Variants of a minibinder against a Drosophila CHHC U11-48K-type domain-containing protein

The target is a CHHC U11-48K-type domain-containing protein from Drosophila.

Target sequence: MSYYEFGTCPYNPDHRIMLFRMPGHIVKCQKNYRGPPLQICKYNATHRVLDMEEHLKECTYYRNFIDSQAMQIALTMRKAPILDDGSDTNTEL

Starting binder sequence: SESDEELLDDLDGHIENFKEVNEQNDGEYQEVVDIGEEAKKSKATKKVISKLRAAIQKYGFLKEVLESLINILENL

All structures and changes in binding described here come from computation, not from experiment.

The first mutant changes binder asparagine 71 to phenylalanine in helix 4, where the asparagine rests against target Tyr3 and Phe20. Predicted binding is much stronger, and this mutant becomes the current lead. The new ring keeps both contacts and adds target Tyr4, with some contacts along binder helix 1 also rearranging. This aromatic patch probably suits a large nonpolar side chain better than a polar amide.

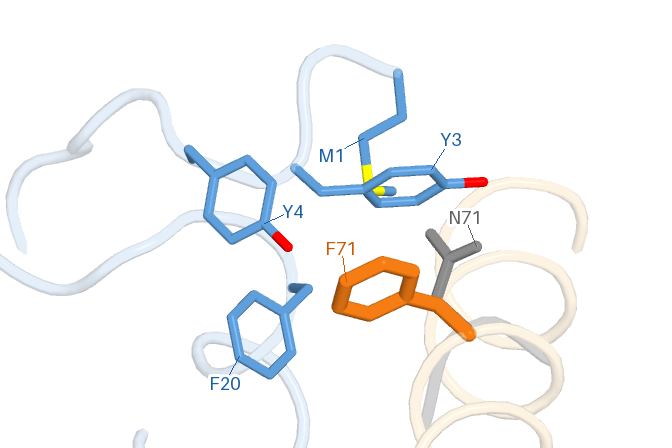
Asparagine 71 (gray) to phenylalanine (orange), with target Met1, Tyr3, Tyr4 and Phe20 in blue. Here and below, any dashes link polar atoms that lie close in one sampled model; the text counts only contacts that most of the models share.

Leucine 62 to arginine alters a binder loop residue that only grazes target Ala45. The mutant ranks far lower than the current lead. Arg62 lies against target Lys42 and hydrogen bonds to its backbone, while the binder shifts and its His14 loses contact with target Arg21 and Gly24. A positive charge beside a lysine, or the loss of leucine's packing within the binder, may be responsible.

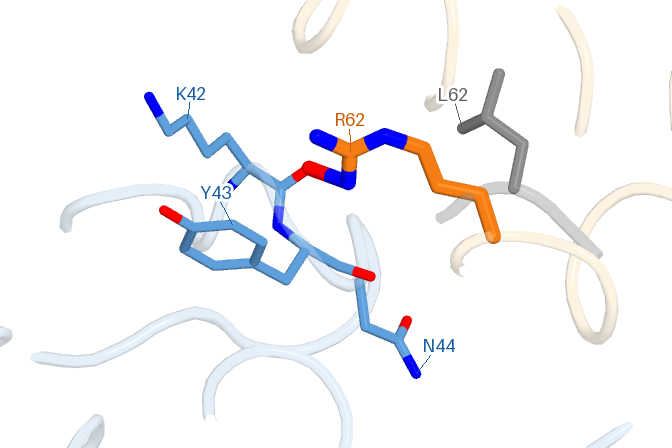
Leucine 62 to arginine, binders superposed, near target Lys42, Tyr43 and Asn44.

In the same loop, phenylalanine 61 to methionine replaces a residue that lies along target Ile40 and Lys42 through Ala45. Predicted affinity is about the same, and the replacement is not kept. Met61 still meets target Lys42, Tyr43 and Ala45 and preserves the backbone hydrogen bond with Ala45, suggesting that a flexible nonpolar chain can stand in for the ring.

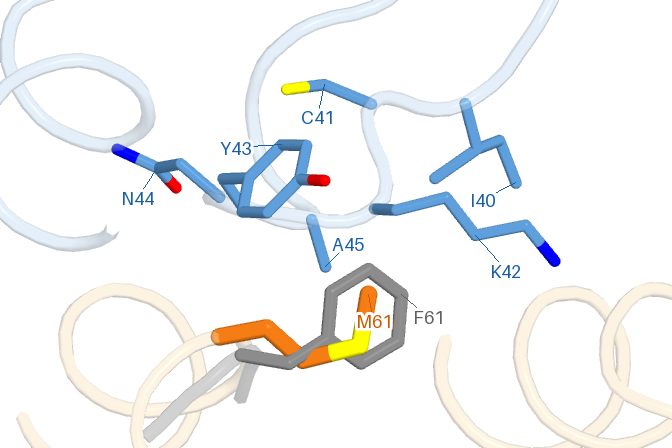
Phenylalanine 61 to methionine, beside target residues Ile40 through Ala45.

Glutamate 20 to isoleucine, in binder helix 1, removes a carboxylate that hydrogen bonds to target Gln30 and forms a salt bridge with target Arg48. This is expected to reduce affinity. Ile20 touches target Val27 instead, a nonpolar contact that apparently does not make up for the polar ones.

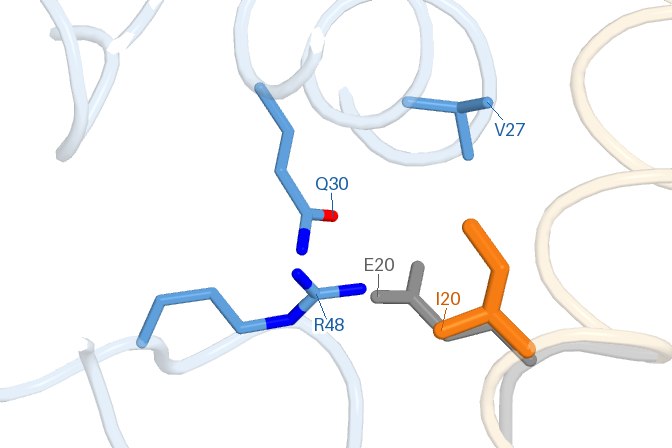
Glutamate 20 to isoleucine, with target Val27, Gln30 and Arg48.

Valine 65 to isoleucine enlarges a binder helix 4 side chain that sits against target Pro23. The calculation favors this mutant, which becomes the current lead with Phe71 retained. Ile65 reaches target Ala45 and Thr46 as well as Pro23, so the added carbon probably fills the space more completely.

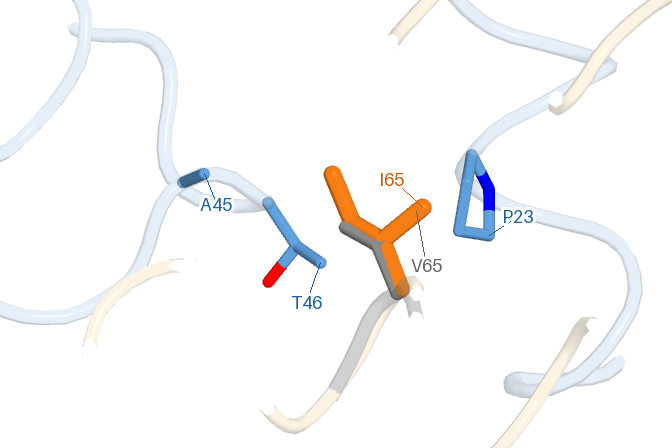
Valine 65 to isoleucine, with target Pro23, Ala45 and Thr46.

Glycine 13 to serine adds a side chain where binder helix 1 skims target Pro23, Gly24, Val27 and Lys28. The ranking is essentially unchanged, and glycine stays. Ser13 fits against target Gly24, so there seems to be room for a small residue but little to gain from it.

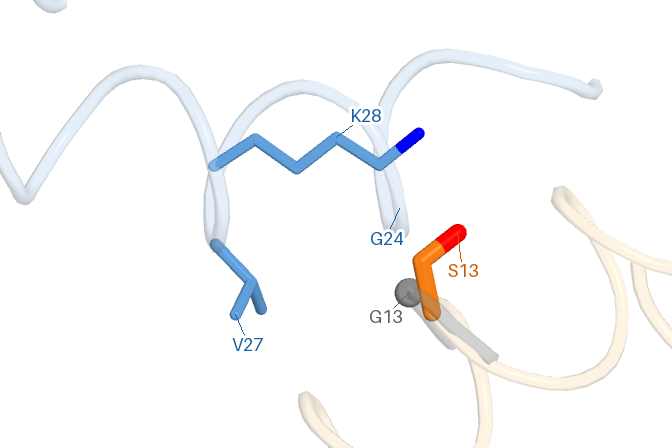
Glycine 13 to serine, facing target Gly24, Val27 and Lys28.

Leucine 7 to aspartate changes a binder helix 1 residue that leans on target Phe20. Predicted affinity decreases sharply. No reliable arrangement of the complex emerges, so new contacts cannot be assigned, but a short charged group is probably a poor partner for the phenyl ring.

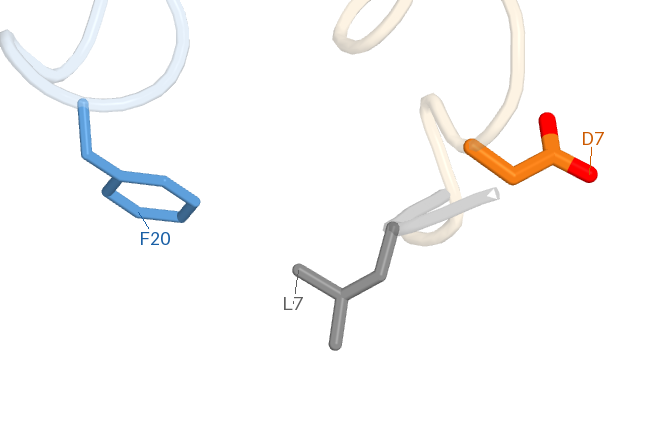
Leucine 7 to aspartate, overlaid on the current lead's pose, beside target Phe20.

Glutamate 64 to histidine affects a binder helix 4 residue that contacts target Met1 and Tyr61 and hydrogen bonds to the latter. Predicted binding is comparable, and the current lead stands. His64 keeps target Met1 but trades Tyr61 for Leu19 and Thr46, hydrogen bonding to Thr46 and to the Leu19 backbone. The gains and losses appear to balance.

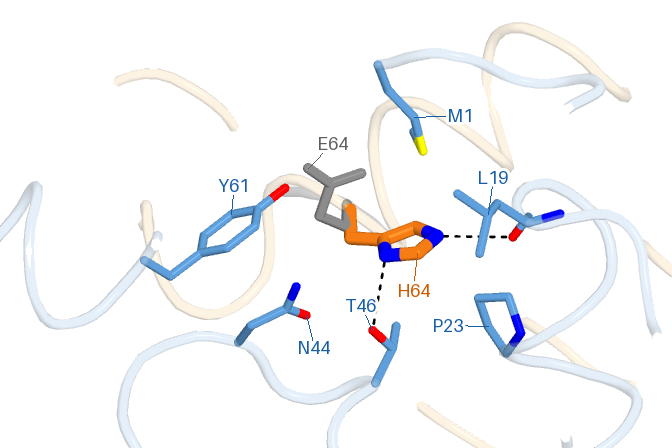
Glutamate 64 to histidine, among target Met1, Leu19, Thr46 and Tyr61.

Glutamate 16 to valine alters a binder helix 1 position in marginal contact with target Val27. The calculation strongly disfavors it and yields no dependable binding mode. So faint a contact does not explain the result. Valine's low helix propensity may contribute, as may the loss of negative charge near the target's lysines.

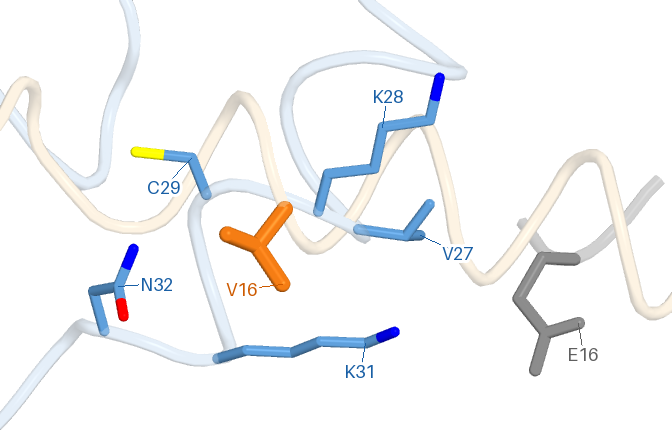
Glutamate 16 to valine, overlaid on the current lead's pose, near target Val27, Lys28 and Lys31.

Aspartate 10 to glutamine neutralizes a binder helix 1 residue that lies against target Arg21 and forms a salt bridge with it. Predicted binding is much weaker. Gln10 still touches the arginine, but the salt bridge is gone, and binder Leu7 and His14 lose contacts too. The charge pair may help hold this part of the helix against the target.

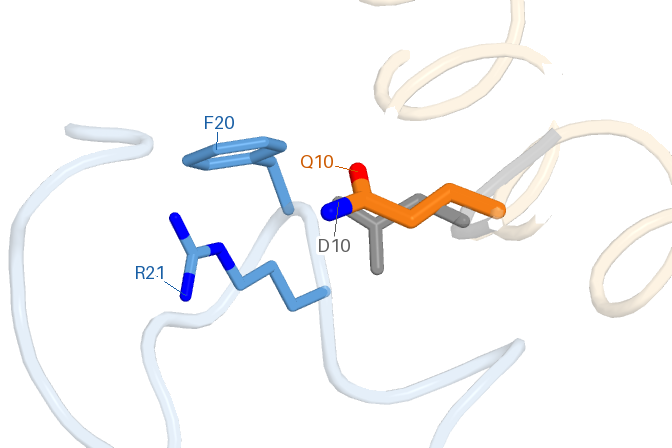
Aspartate 10 to glutamine, with target Phe20 and Arg21.

Histidine 14 to proline replaces a binder residue that contacts target Arg21 and Pro23 and hydrogen bonds to the backbone of target Phe20 and Gly24. This mutant ranks far lower, and its placement on the target is uncertain. Proline cannot supply those hydrogen bonds and probably also distorts helix 1, in which it sits.

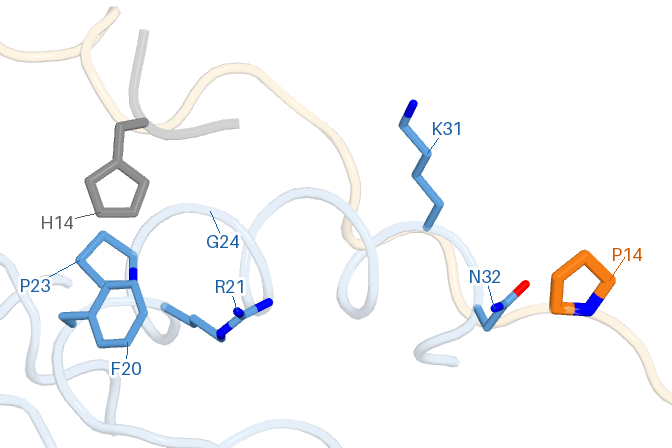
Histidine 14 to proline, overlaid on the current lead's pose, with target Phe20, Arg21, Pro23 and Gly24.

Glutamate 6 to asparagine, early in binder helix 1, changes another salt bridge partner of target Arg21. Predicted affinity decreases. Asn6 hardly reaches the arginine, and either its shorter length or its lack of charge could account for the result.

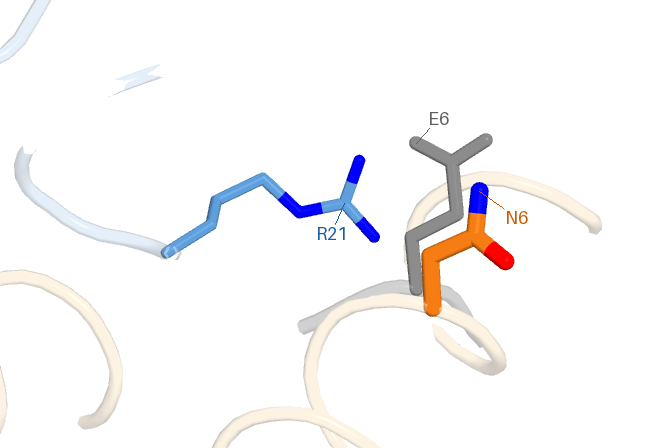
Glutamate 6 to asparagine, beside target Arg21.

Glutamate 6 to aspartate shortens the same partner of target Arg21 while keeping its charge. The mutant ranks about level with the current lead and is not carried forward. Asp6 also loses the salt bridge and only brushes the arginine. Comparison with asparagine suggests that a nearby negative charge matters more here than direct pairing.

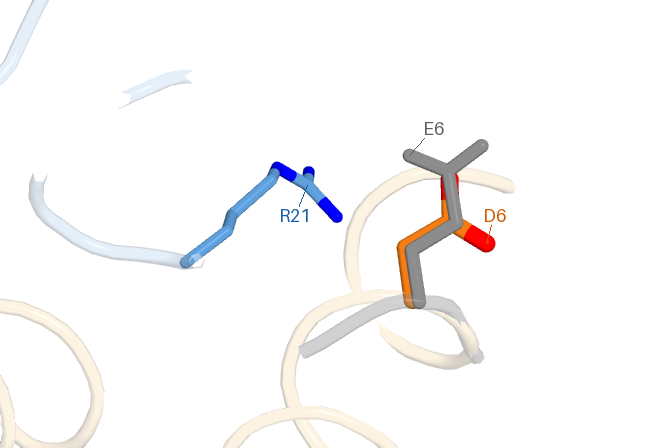
Glutamate 6 to aspartate, beside target Arg21.

Serine 68 to threonine adds a methyl group to a binder helix 4 residue adjoining target Phe20. The replacement is disfavored by the calculation. Thr68 gains contact with target Tyr3, but among other rearrangements binder Asp9 loses its salt bridge to target Lys28, and binder His14 parts from target Arg21 and Gly24. The branched side chain may alter how the helices sit.

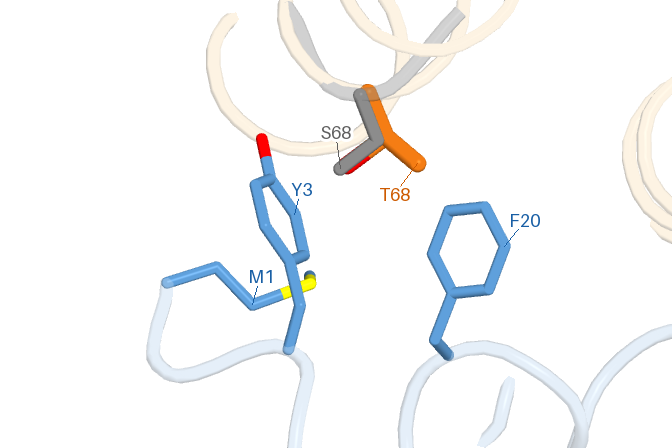
Serine 68 to threonine, binders superposed, with target Met1, Tyr3 and Phe20.

Phenylalanine 61 to methionine recurs, now in a binder carrying Ile65, with the ring again lying along target Ile40 and Lys42 through Ala45. Here it is expected to enhance affinity, and the mutant becomes the current lead. Met61 contacts target Lys42, Tyr43 and, newly, Phe65. Its backbone hydrogen bond with target Ala45 is lost, while binder Asn17 gains one to that residue's backbone. Since the same replacement was neutral alongside Val65, its benefit may depend on the neighboring isoleucine.

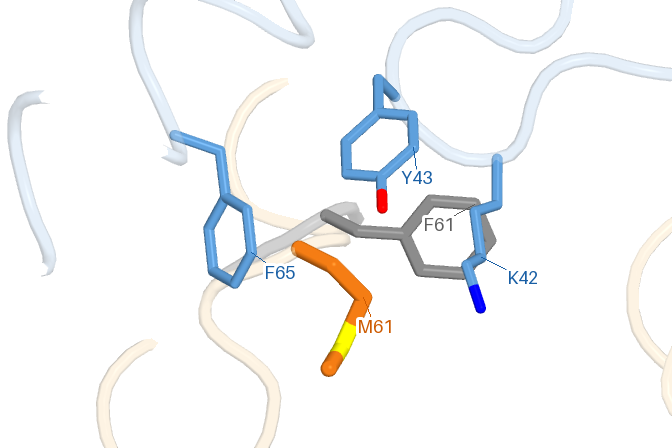
Phenylalanine 61 to methionine, binders superposed, with target Lys42, Tyr43 and Phe65.

Methionine 61 to tyrosine puts a ring back at the binder loop position touching target Lys42, Tyr43 and Phe65. A large decrease in predicted affinity follows. The tyrosine keeps the aromatic partners but not Lys42, and despite some gains elsewhere, binder Leu7, Asn17 and Gln24 lose contacts. A rigid ring tipped with a hydroxyl may fit only by displacing other parts of the binder.

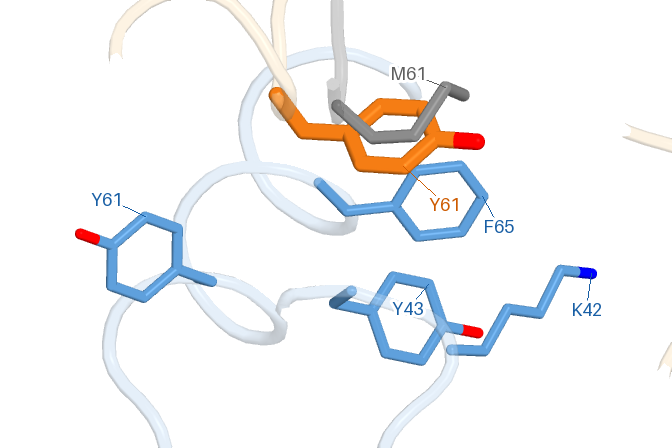
Methionine 61 to tyrosine, binders superposed, near target Lys42, Tyr43 and Phe65.

Leucine 7 to glutamate places an acid longer than aspartate at the binder's contact with target Phe20. Predicted binding is far weaker, with no well-defined complex. That both acids fare alike suggests that this position needs nonpolar character, for which extra reach is no substitute.

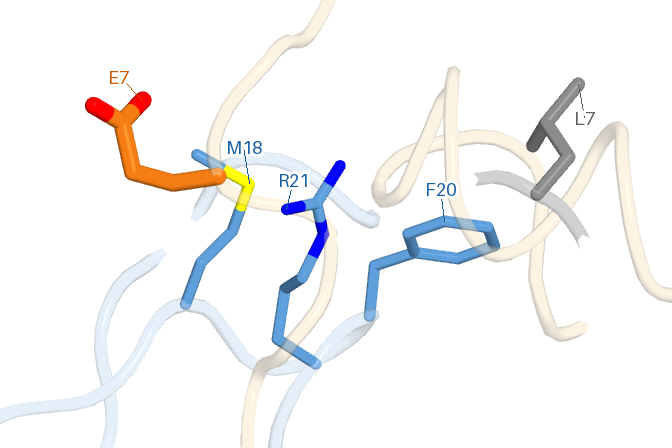
Leucine 7 to glutamate, overlaid on the current lead's pose, with target Met18, Phe20 and Arg21.

Glutamate 20 to aspartate shortens the binder side chain that links target Gln30 and Arg48. The mutant ranks much lower and cannot be placed on the target with any certainty. Aspartate may fall short of these partners. Because isoleucine also gives them up at a smaller cost, a poorly paired charge or aspartate's weak helix propensity may add to the penalty.

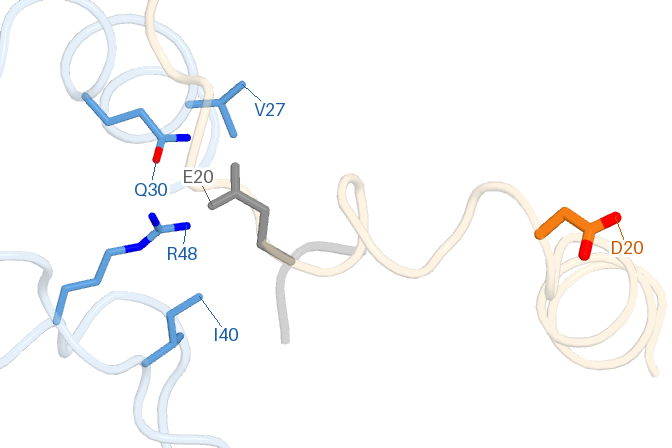
Glutamate 20 to aspartate, overlaid on the current lead's pose, with target Val27, Gln30, Ile40 and Arg48.

The best design overall combines asparagine 71 to phenylalanine, valine 65 to isoleucine and phenylalanine 61 to methionine. It ranks far higher than the starting binder, and its interface is modelled with confidence.

Final binder sequence: SESDEELLDDLDGHIENFKEVNEQNDGEYQEVVDIGEEAKKSKATKKVISKLRAAIQKYGMLKEILESLIFILENL

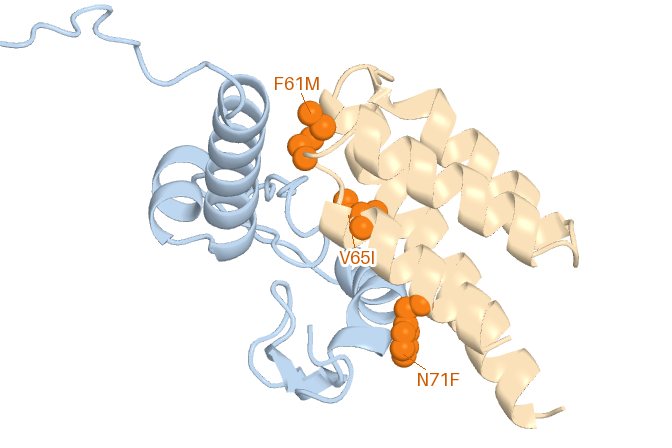
The final complex, with the target in pale blue, the binder in pale orange and the replaced side chains as orange spheres.

Against this target, the predictions favor a binder that combines nonpolar packing with well-placed acids. The packing calls for an aromatic ring at binder position 71 against target Tyr3 and Phe20, leucine at 7 against Phe20, and isoleucine at 65 near target Ala45. With that isoleucine present, flexible methionine is preferred at 61, beside target Lys42, Tyr43 and Phe65. Along binder helix 1, the predictions favor aspartate at 10 and either acid at 6 near target Arg21, histidine at 14 against the target backbone, and the full length of glutamate at 20 for target Gln30 and Arg48.

Binder positions 13 and 64 tolerate serine and histidine, respectively, without predicted gain. The calculations disfavor acids at 7, neutral amides at 6 or 10, proline at 14, valine at 16, isoleucine or aspartate at 20, tyrosine at 61, arginine at 62 and threonine at 68.